A patch of leucines bordered by acidic and basic side chains poses a double problem: a binder has to cover greasy surface while accommodating charges of both signs. The archaeal chemotaxis protein CheY presented such a site, spread over two helices and a loop, to a helical minibinder of 72 residues.

Target sequence: MAKILVVDDSFEDLSAIKQALVKEKHVVTTATNGAQALDVVKATTFDLILLDIKMPTLSGYDLFRLLKEKLNGRTKIVFISIVPKGEVDGSGISGFIQKPFSQKSLADGVKKALGNK

Starting binder: MASDREVRRLARRLERRHRRMFRRLRRRRGERISDAELRRLFYRIVRFQLDPSPRDLQRIADYMLRAFRREQ

Folding the sequences together gives this model.
Amino acid sequence: MAKILVVDDSFEDLSAIKQALVKEKHVVTTATNGAQALDVVKATTFDLILLDIKMPTLSGYDLFRLLKEKLNGRTKIVFISIVPKGEVDGSGISGFIQKPFSQKSLADGVKKALGNK
Amino acid sequence: MASDREVRRLARRLERRHRRMFRRLRRRRGERISDAELRRLFYRIVRFQLDPSPRDLQRIADYMLRAFRREQ
């Protein structure tokens, strides 16, 4: 069981990711944009944050850099995005999950980020 | 309470540290992110990065918005 924040501006993606993670017995919080995510992270700690890269206003890269500066490495940060893995600047992230995802690919990516890195 | 000079210093430091983000905001979303939306965004960034007093928080965010608009 882990406390997970999912940040994504797509209601459909947030719902799908949340359902899949709750099925894996995680406690899930969602945010629809980077500004909301900053508020949430200020108030609560998480074991893992899943960030979509393509978001209006603050991209996942922007949010990652803001979060990384303050979180000092205790919280794992993973991108989950339609952007192809080969095109992602992944310096400093704990993992990557390609959209579209299956229940298995999401669960495996989360388990890997939480367990072995 | 921070002086006006310290407010400017803190705002500029945040802008320089996240320069790529500010460039992206000016280029792609300058097409009608309202001042109100930008002020709320900058408020949250300042709160997250610096956690200053509520009064200084507002002052730093306001300075960041003014500086952002001067460069557009």

All structures and outcomes here were computed, and none was checked by experiment. Each variant was compared with the parent, the best design up to that point.

The first variant carried F22M, in the binder's second helix, where F22 had no lasting contact with CheY. As a result, predicted affinity fell sharply, and no reliable complex emerged. Interface contacts did not explain this, though the ring may have supported the binder's own fold.

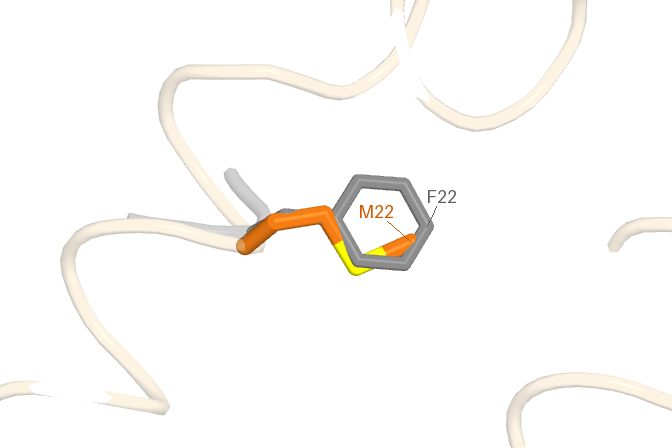
F22M overlaid on the parent's pose with no target residue in range; close-ups show old side chains in gray, new ones in orange and target residues in blue. Only one of the repeated predictions is pictured each time, with dashes for its possible hydrogen bonds; the text follows the consensus of the predictions, so the two can differ.

R28Q+I33L+L50F changed three loop positions, of which only I33 reached the target, grazing its T57. Per the model, the combination probably enhanced recognition, and it became the parent. Q28 brushed the target's P56 and T57, L33 still grazed T57, and F50 made no regular contact. The binder's H18 also settled against CheY's R65, suggesting a subtle repositioning that could not be credited to any one substitution.

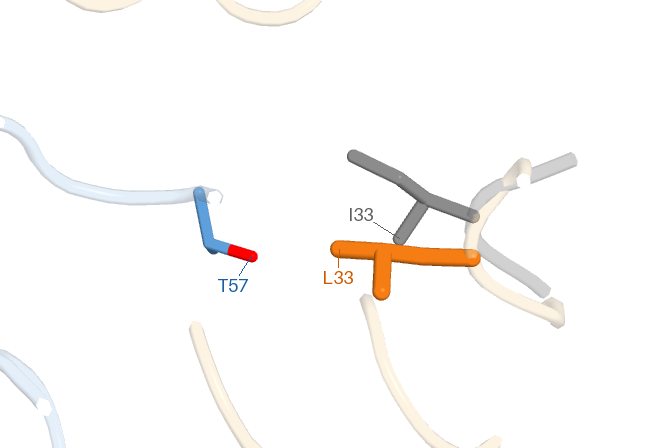
I33L beside the target's T57.

R17T, in the first helix, replaced an arginine that lay against the target's E69 and formed a salt bridge with it. What it produced was essentially unaltered predicted binding, and the parent stayed. Threonine only skimmed E69, so the bridge seemed dispensable, perhaps because the binder's H18 also hydrogen-bonded to that glutamate.

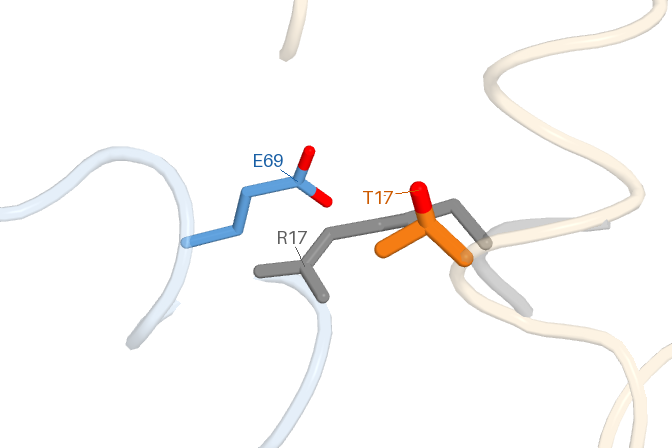
R17T with the target's E69.

Next came M21A+Q28R+Q49S. M21 rested on the target's L58, D62 and L66, Q28 brushed its loop, and Q49, in the third helix, touched L66 and hydrogen-bonded to its backbone. After these changes, the binder was predicted to bind far more loosely, with no dependable pose. Since R28 merely restored the starting residue, the shortened side chains at 21 and 49 were the likelier causes.

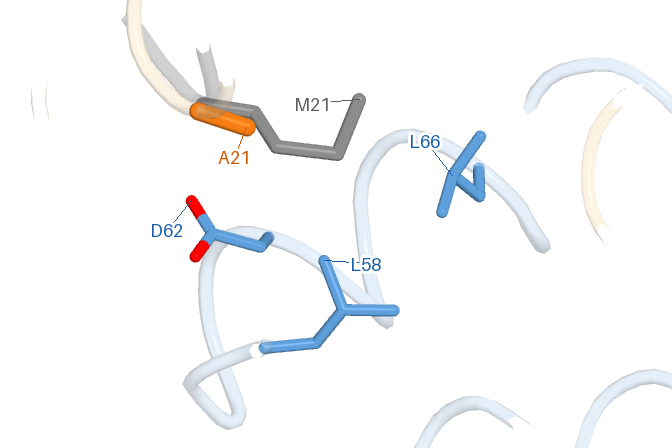
M21A with the target's L58, D62 and L66.

L41F+D51S altered a third-helix leucine lying on the target's L58 and a loop aspartate paired with its K42. Modelled binding suffered badly, and the binder could not be placed with confidence. A ring may have crowded the leucine's space, serine may have cost a useful charge pair, or both.

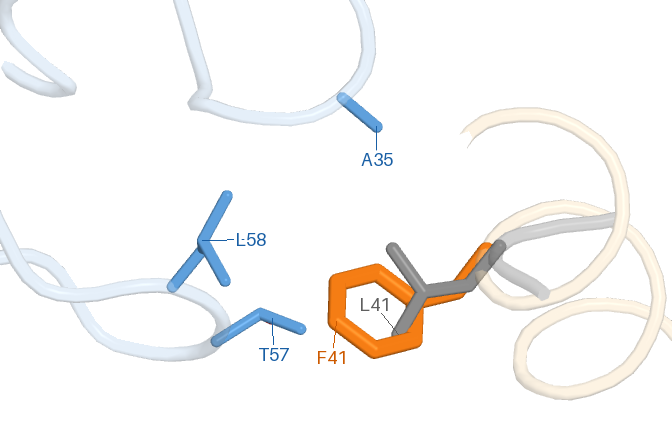
L41F with the target's A35, T57 and L58.

P52L replaced a loop proline that had no persistent target contact. Predicted affinity rose as a result, and this variant became the parent. L52 stayed off the target too, but the binder's R47 gained a backbone hydrogen bond to K42, while Q49 stopped packing against L66. Removing proline's constraint may have let the end of the third helix settle differently.

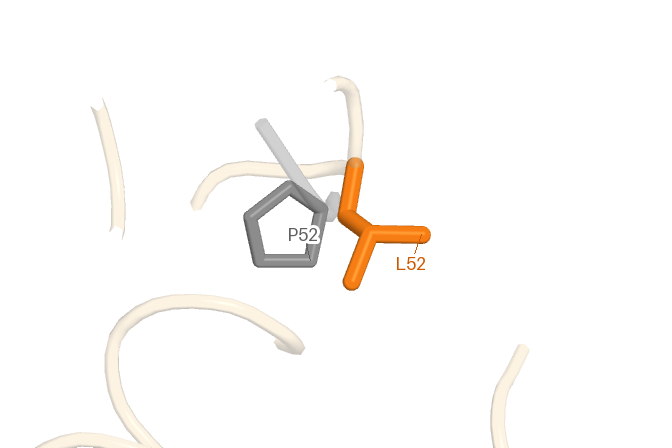
P52L, with no target residue close enough to draw.

H18D+M21Q+R24Q involved a loop histidine touching the target's R65, L66 and E69, the methionine over L58 and L66, and a second-helix arginine bridging to D62. Per the model, recognition was probably severely impaired, and no credible complex formed. Each change had a plausible cost: an acid near E69, a polar amide over leucines, and a missing partner for D62.

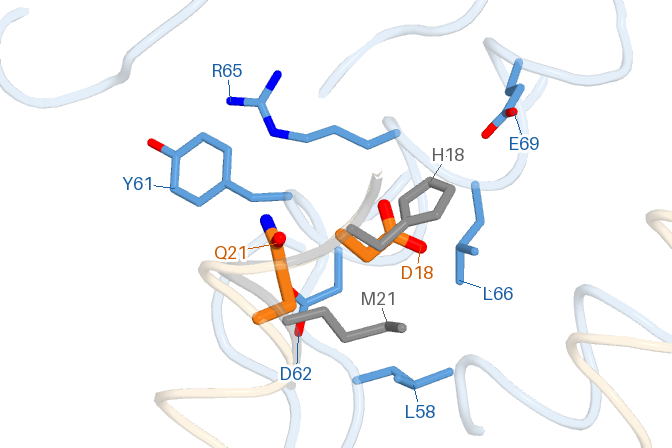
M21Q and H18D overlaid on the parent's pose, with the target's L58, Y61, D62, R65, L66 and E69.

R47E+Q49E put acids in the third helix, where R47 had a backbone hydrogen bond to the target's K42 and Q49 bonded to the backbone of L66. What this produced was much weaker predicted binding. E47 formed a salt bridge with K42 but sat near the like-charged D39, and E49 made a backbone hydrogen bond to K70. The binder's R17 and H18 also lost their polar links to E69. Repulsion and that disturbance probably outweighed the new bridge.

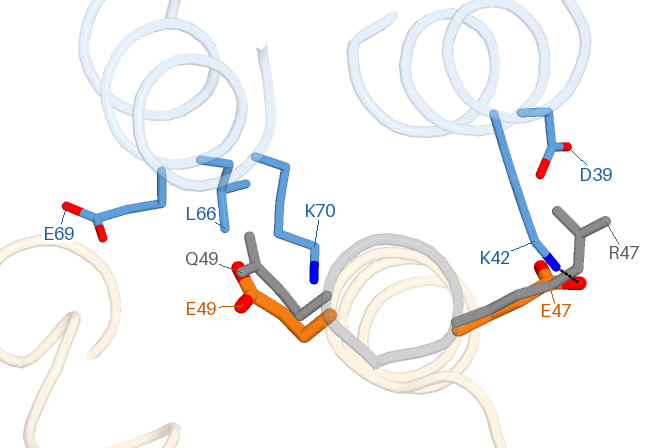
R47E and Q49E with the target's D39, K42, L66, E69 and K70.

S34T added a methyl group to a loop residue with no regular target contact. Afterward, the binder was expected to bind about as before, and the parent was retained. T34 also stayed clear of CheY, in keeping with a conservative change outside the interface.

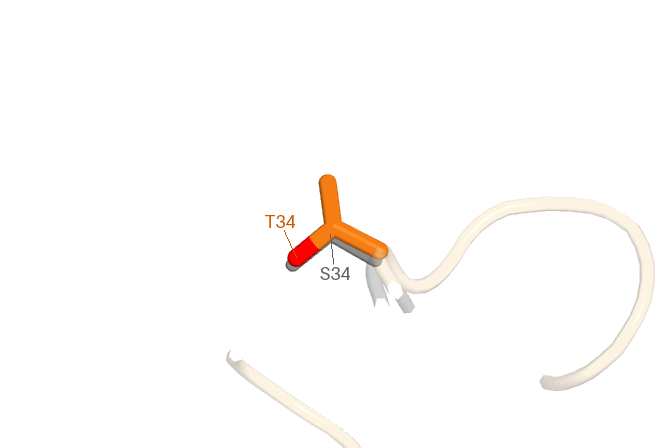
S34T, with no target residue within drawing range.

L10K+Q49L paired a first-helix position outside the interface with the glutamine that bonded to the target's L66 backbone. Modelled binding improved, and the variant became the parent. L49 lay against the target's E69, the binder's H18 now packed there too, and R24 reached S59. K10 made no lasting contact. A snug nonpolar fit at 49 may have been worth more than the hydrogen bond, although neither substitution was tested alone.

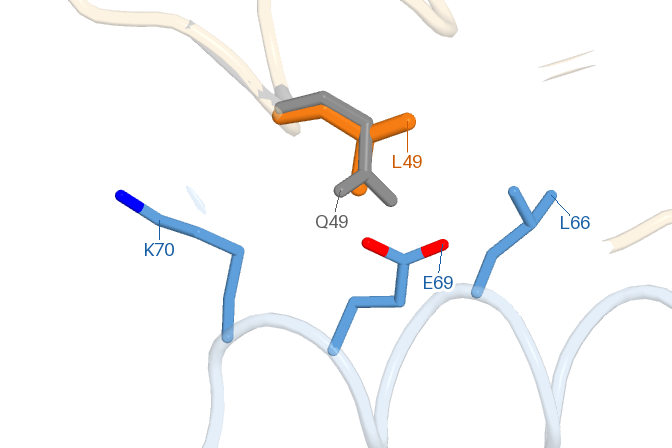
Q49L with the target's L66, E69 and K70.

M21A+L49S shortened both the methionine on the target's L58, D62 and L66 and the new leucine on E69. As a result, predicted affinity dropped steeply, leaving no trustworthy pose. Lost packing was the likely reason, though the two positions again could not be separated.

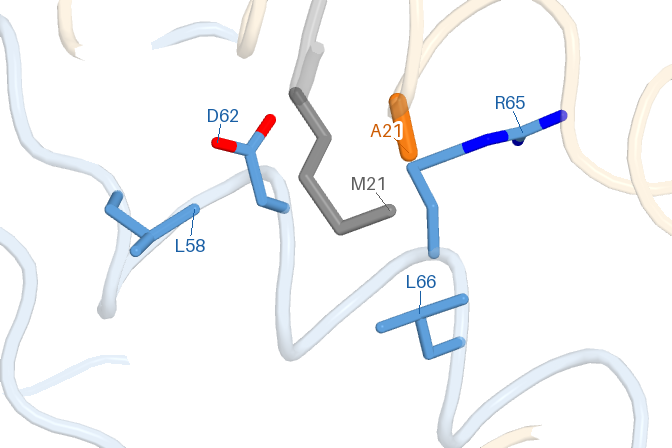
M21A with the target's L58, D62, R65 and L66.

Q28E+L49S kept M21, changing the glutamine that grazed the target's T57 and the leucine against E69. Per the model, this probably impaired recognition greatly, and the complex was again unresolved. Every variant with serine at 49 had fared this way, hinting that the position needed bulk, although the new acid at 28 could have contributed.

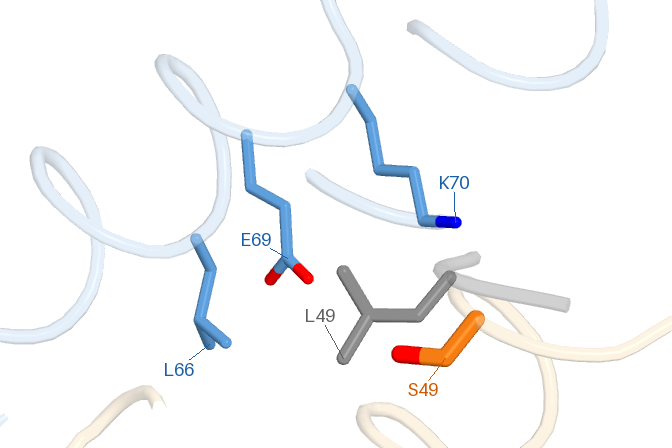
L49S with the target's L66, E69 and K70.

D51Y replaced an aspartate that by now formed salt bridges with both K42 and K70 of the target. What it produced was far weaker predicted binding, with no convincing pose. This lone substitution suggested that a small acid suited the lysine pair, consistent with the earlier variant containing D51S, though tyrosine's bulk may also have hurt.

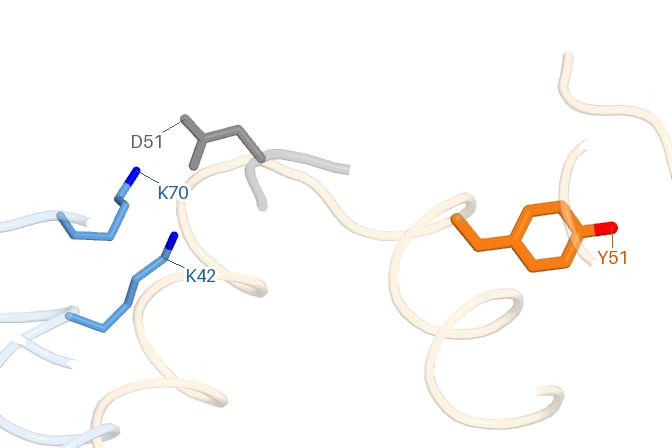
D51Y overlaid on the parent's pose, with the target's K42 and K70.

R20G+R40D+R44H removed three arginines. R20 sat near the target's like-charged R65, R40 had no regular contact, and R44 lay on A35 while bridging to D39. After these changes, the binder was predicted to bind more loosely. H44 touched A35 and D39 without a salt bridge, G20 and D40 made no lasting contact, and R24 lost its hold on T57 and S59. Any relief of repulsion was apparently outweighed, perhaps by the missing bridge or by glycine loosening the second helix.

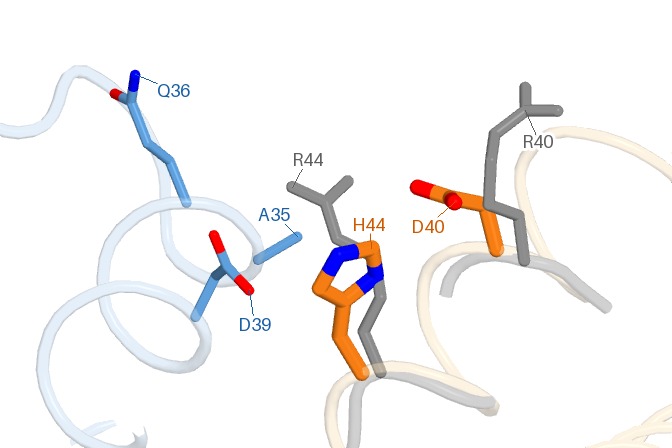
R44H and R40D with the target's A35, Q36 and D39.

In R24I+I45V+F48M, the outgoing arginine had bonded to the backbone of the target's M55 and T57, touched S59 and bridged to D62. I45 rested on L66, and F48 nestled among L38, V41, K42, L67 and K70. Modelled binding suffered heavily, and no reliable arrangement was found. Isoleucine could not supply arginine's polar bonds, and the other two replacements probably filled less space, so the blame could not be assigned.

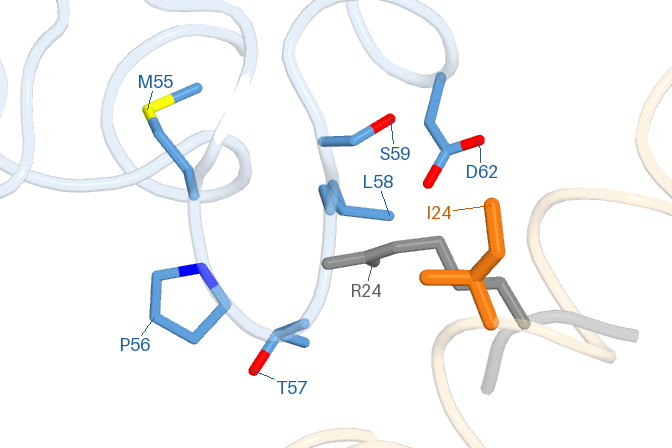
R24I overlaid on the parent's pose, with the target's M55, P56, T57, L58, S59 and D62.

M21F+L33K+R44M changed the methionine on the target's L58, D62 and L66, the leucine grazing T57, and the arginine paired with D39. Predicted affinity declined as a result. K33 gained a hydrogen bond to T57, but F21 missed L66, and M44 touched A35 and D39 without a charge to offer. R24 again lost T57 and S59, and F48 lost K42. Both variants lacking R44 had lost ground, suggesting without proving that its salt bridge mattered.

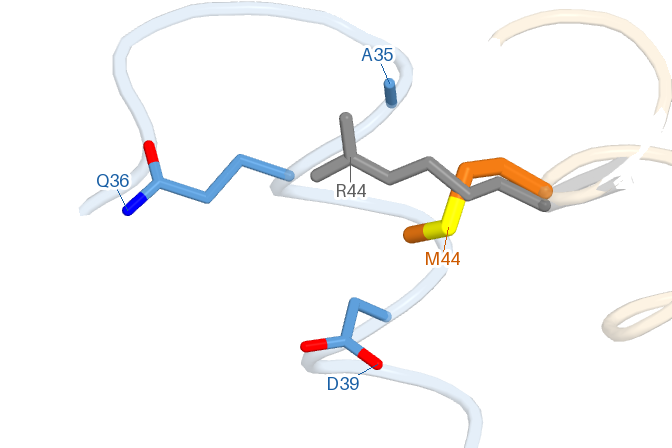
R44M with the target's A35, Q36 and D39.

F48R exchanged the ring nestled among the target's L38, V41, K42, L67 and K70 for a charged side chain. Per the model, recognition was probably badly impaired, and no dependable pose remained. Arginine would have brought a positive charge into a greasy pocket rimmed by lysines.

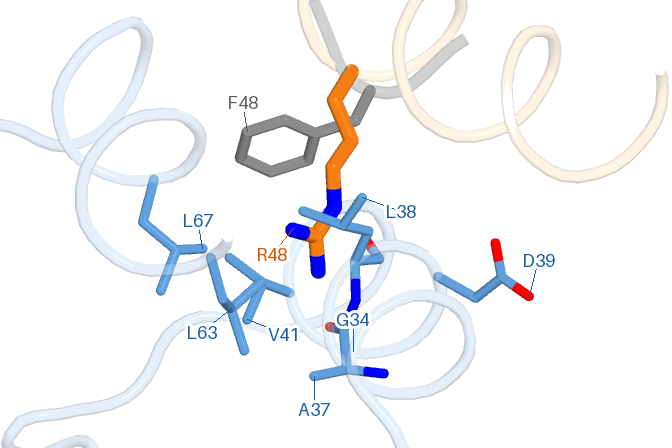
F48R overlaid on the parent's pose, with the target's G34, A37, L38, D39, V41, L63 and L67.

The best design overall carried L10K+R28Q+I33L+Q49L+L50F+P52L. It had a confidently modelled interface and was predicted to bind far better than the starting design.

Final binder: MASDREVRRKARRLERRHRRMFRRLRRQRGERLSDAELRRLFYRIVRFLFDLSPRDLQRIADYMLRAFRREQ

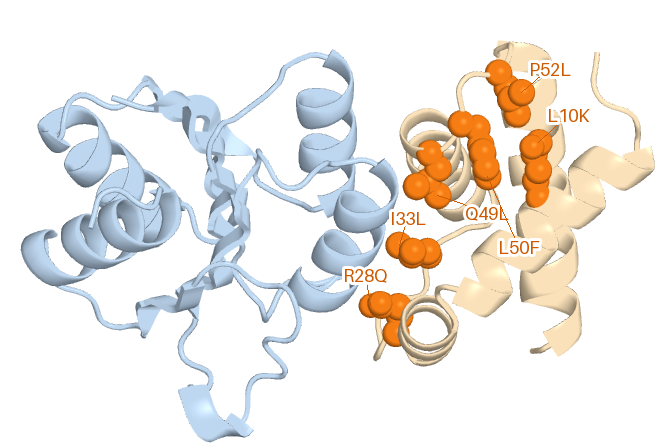
The final complex, with CheY in pale blue, the binder in pale orange and side chains that differ from the start as orange spheres.

The predictions favored a nonpolar center, with the binder's F48 in the pocket by the target's L38, V41 and L67, and M21, L41 and I45 covering L58 and L66. Leucine suited binder position 49, against E69. Around that center they favored matched polar partners: the binder's D51 at K42 and K70, R44 and R47 toward D39, R24 at D62 and the neighboring loop backbone, and H18 at E69. The evidence was most direct for F48 and D51, which were changed singly, while the R17 salt bridge appeared optional.

The predictions argued against a positive charge in the pocket, acids facing D39 or E69, and shrinking the side chains that covered the site. They also favored phenylalanine over methionine at 22 and leucine over proline at 52, so residues with no steady contact with CheY could still shape the modelled interface.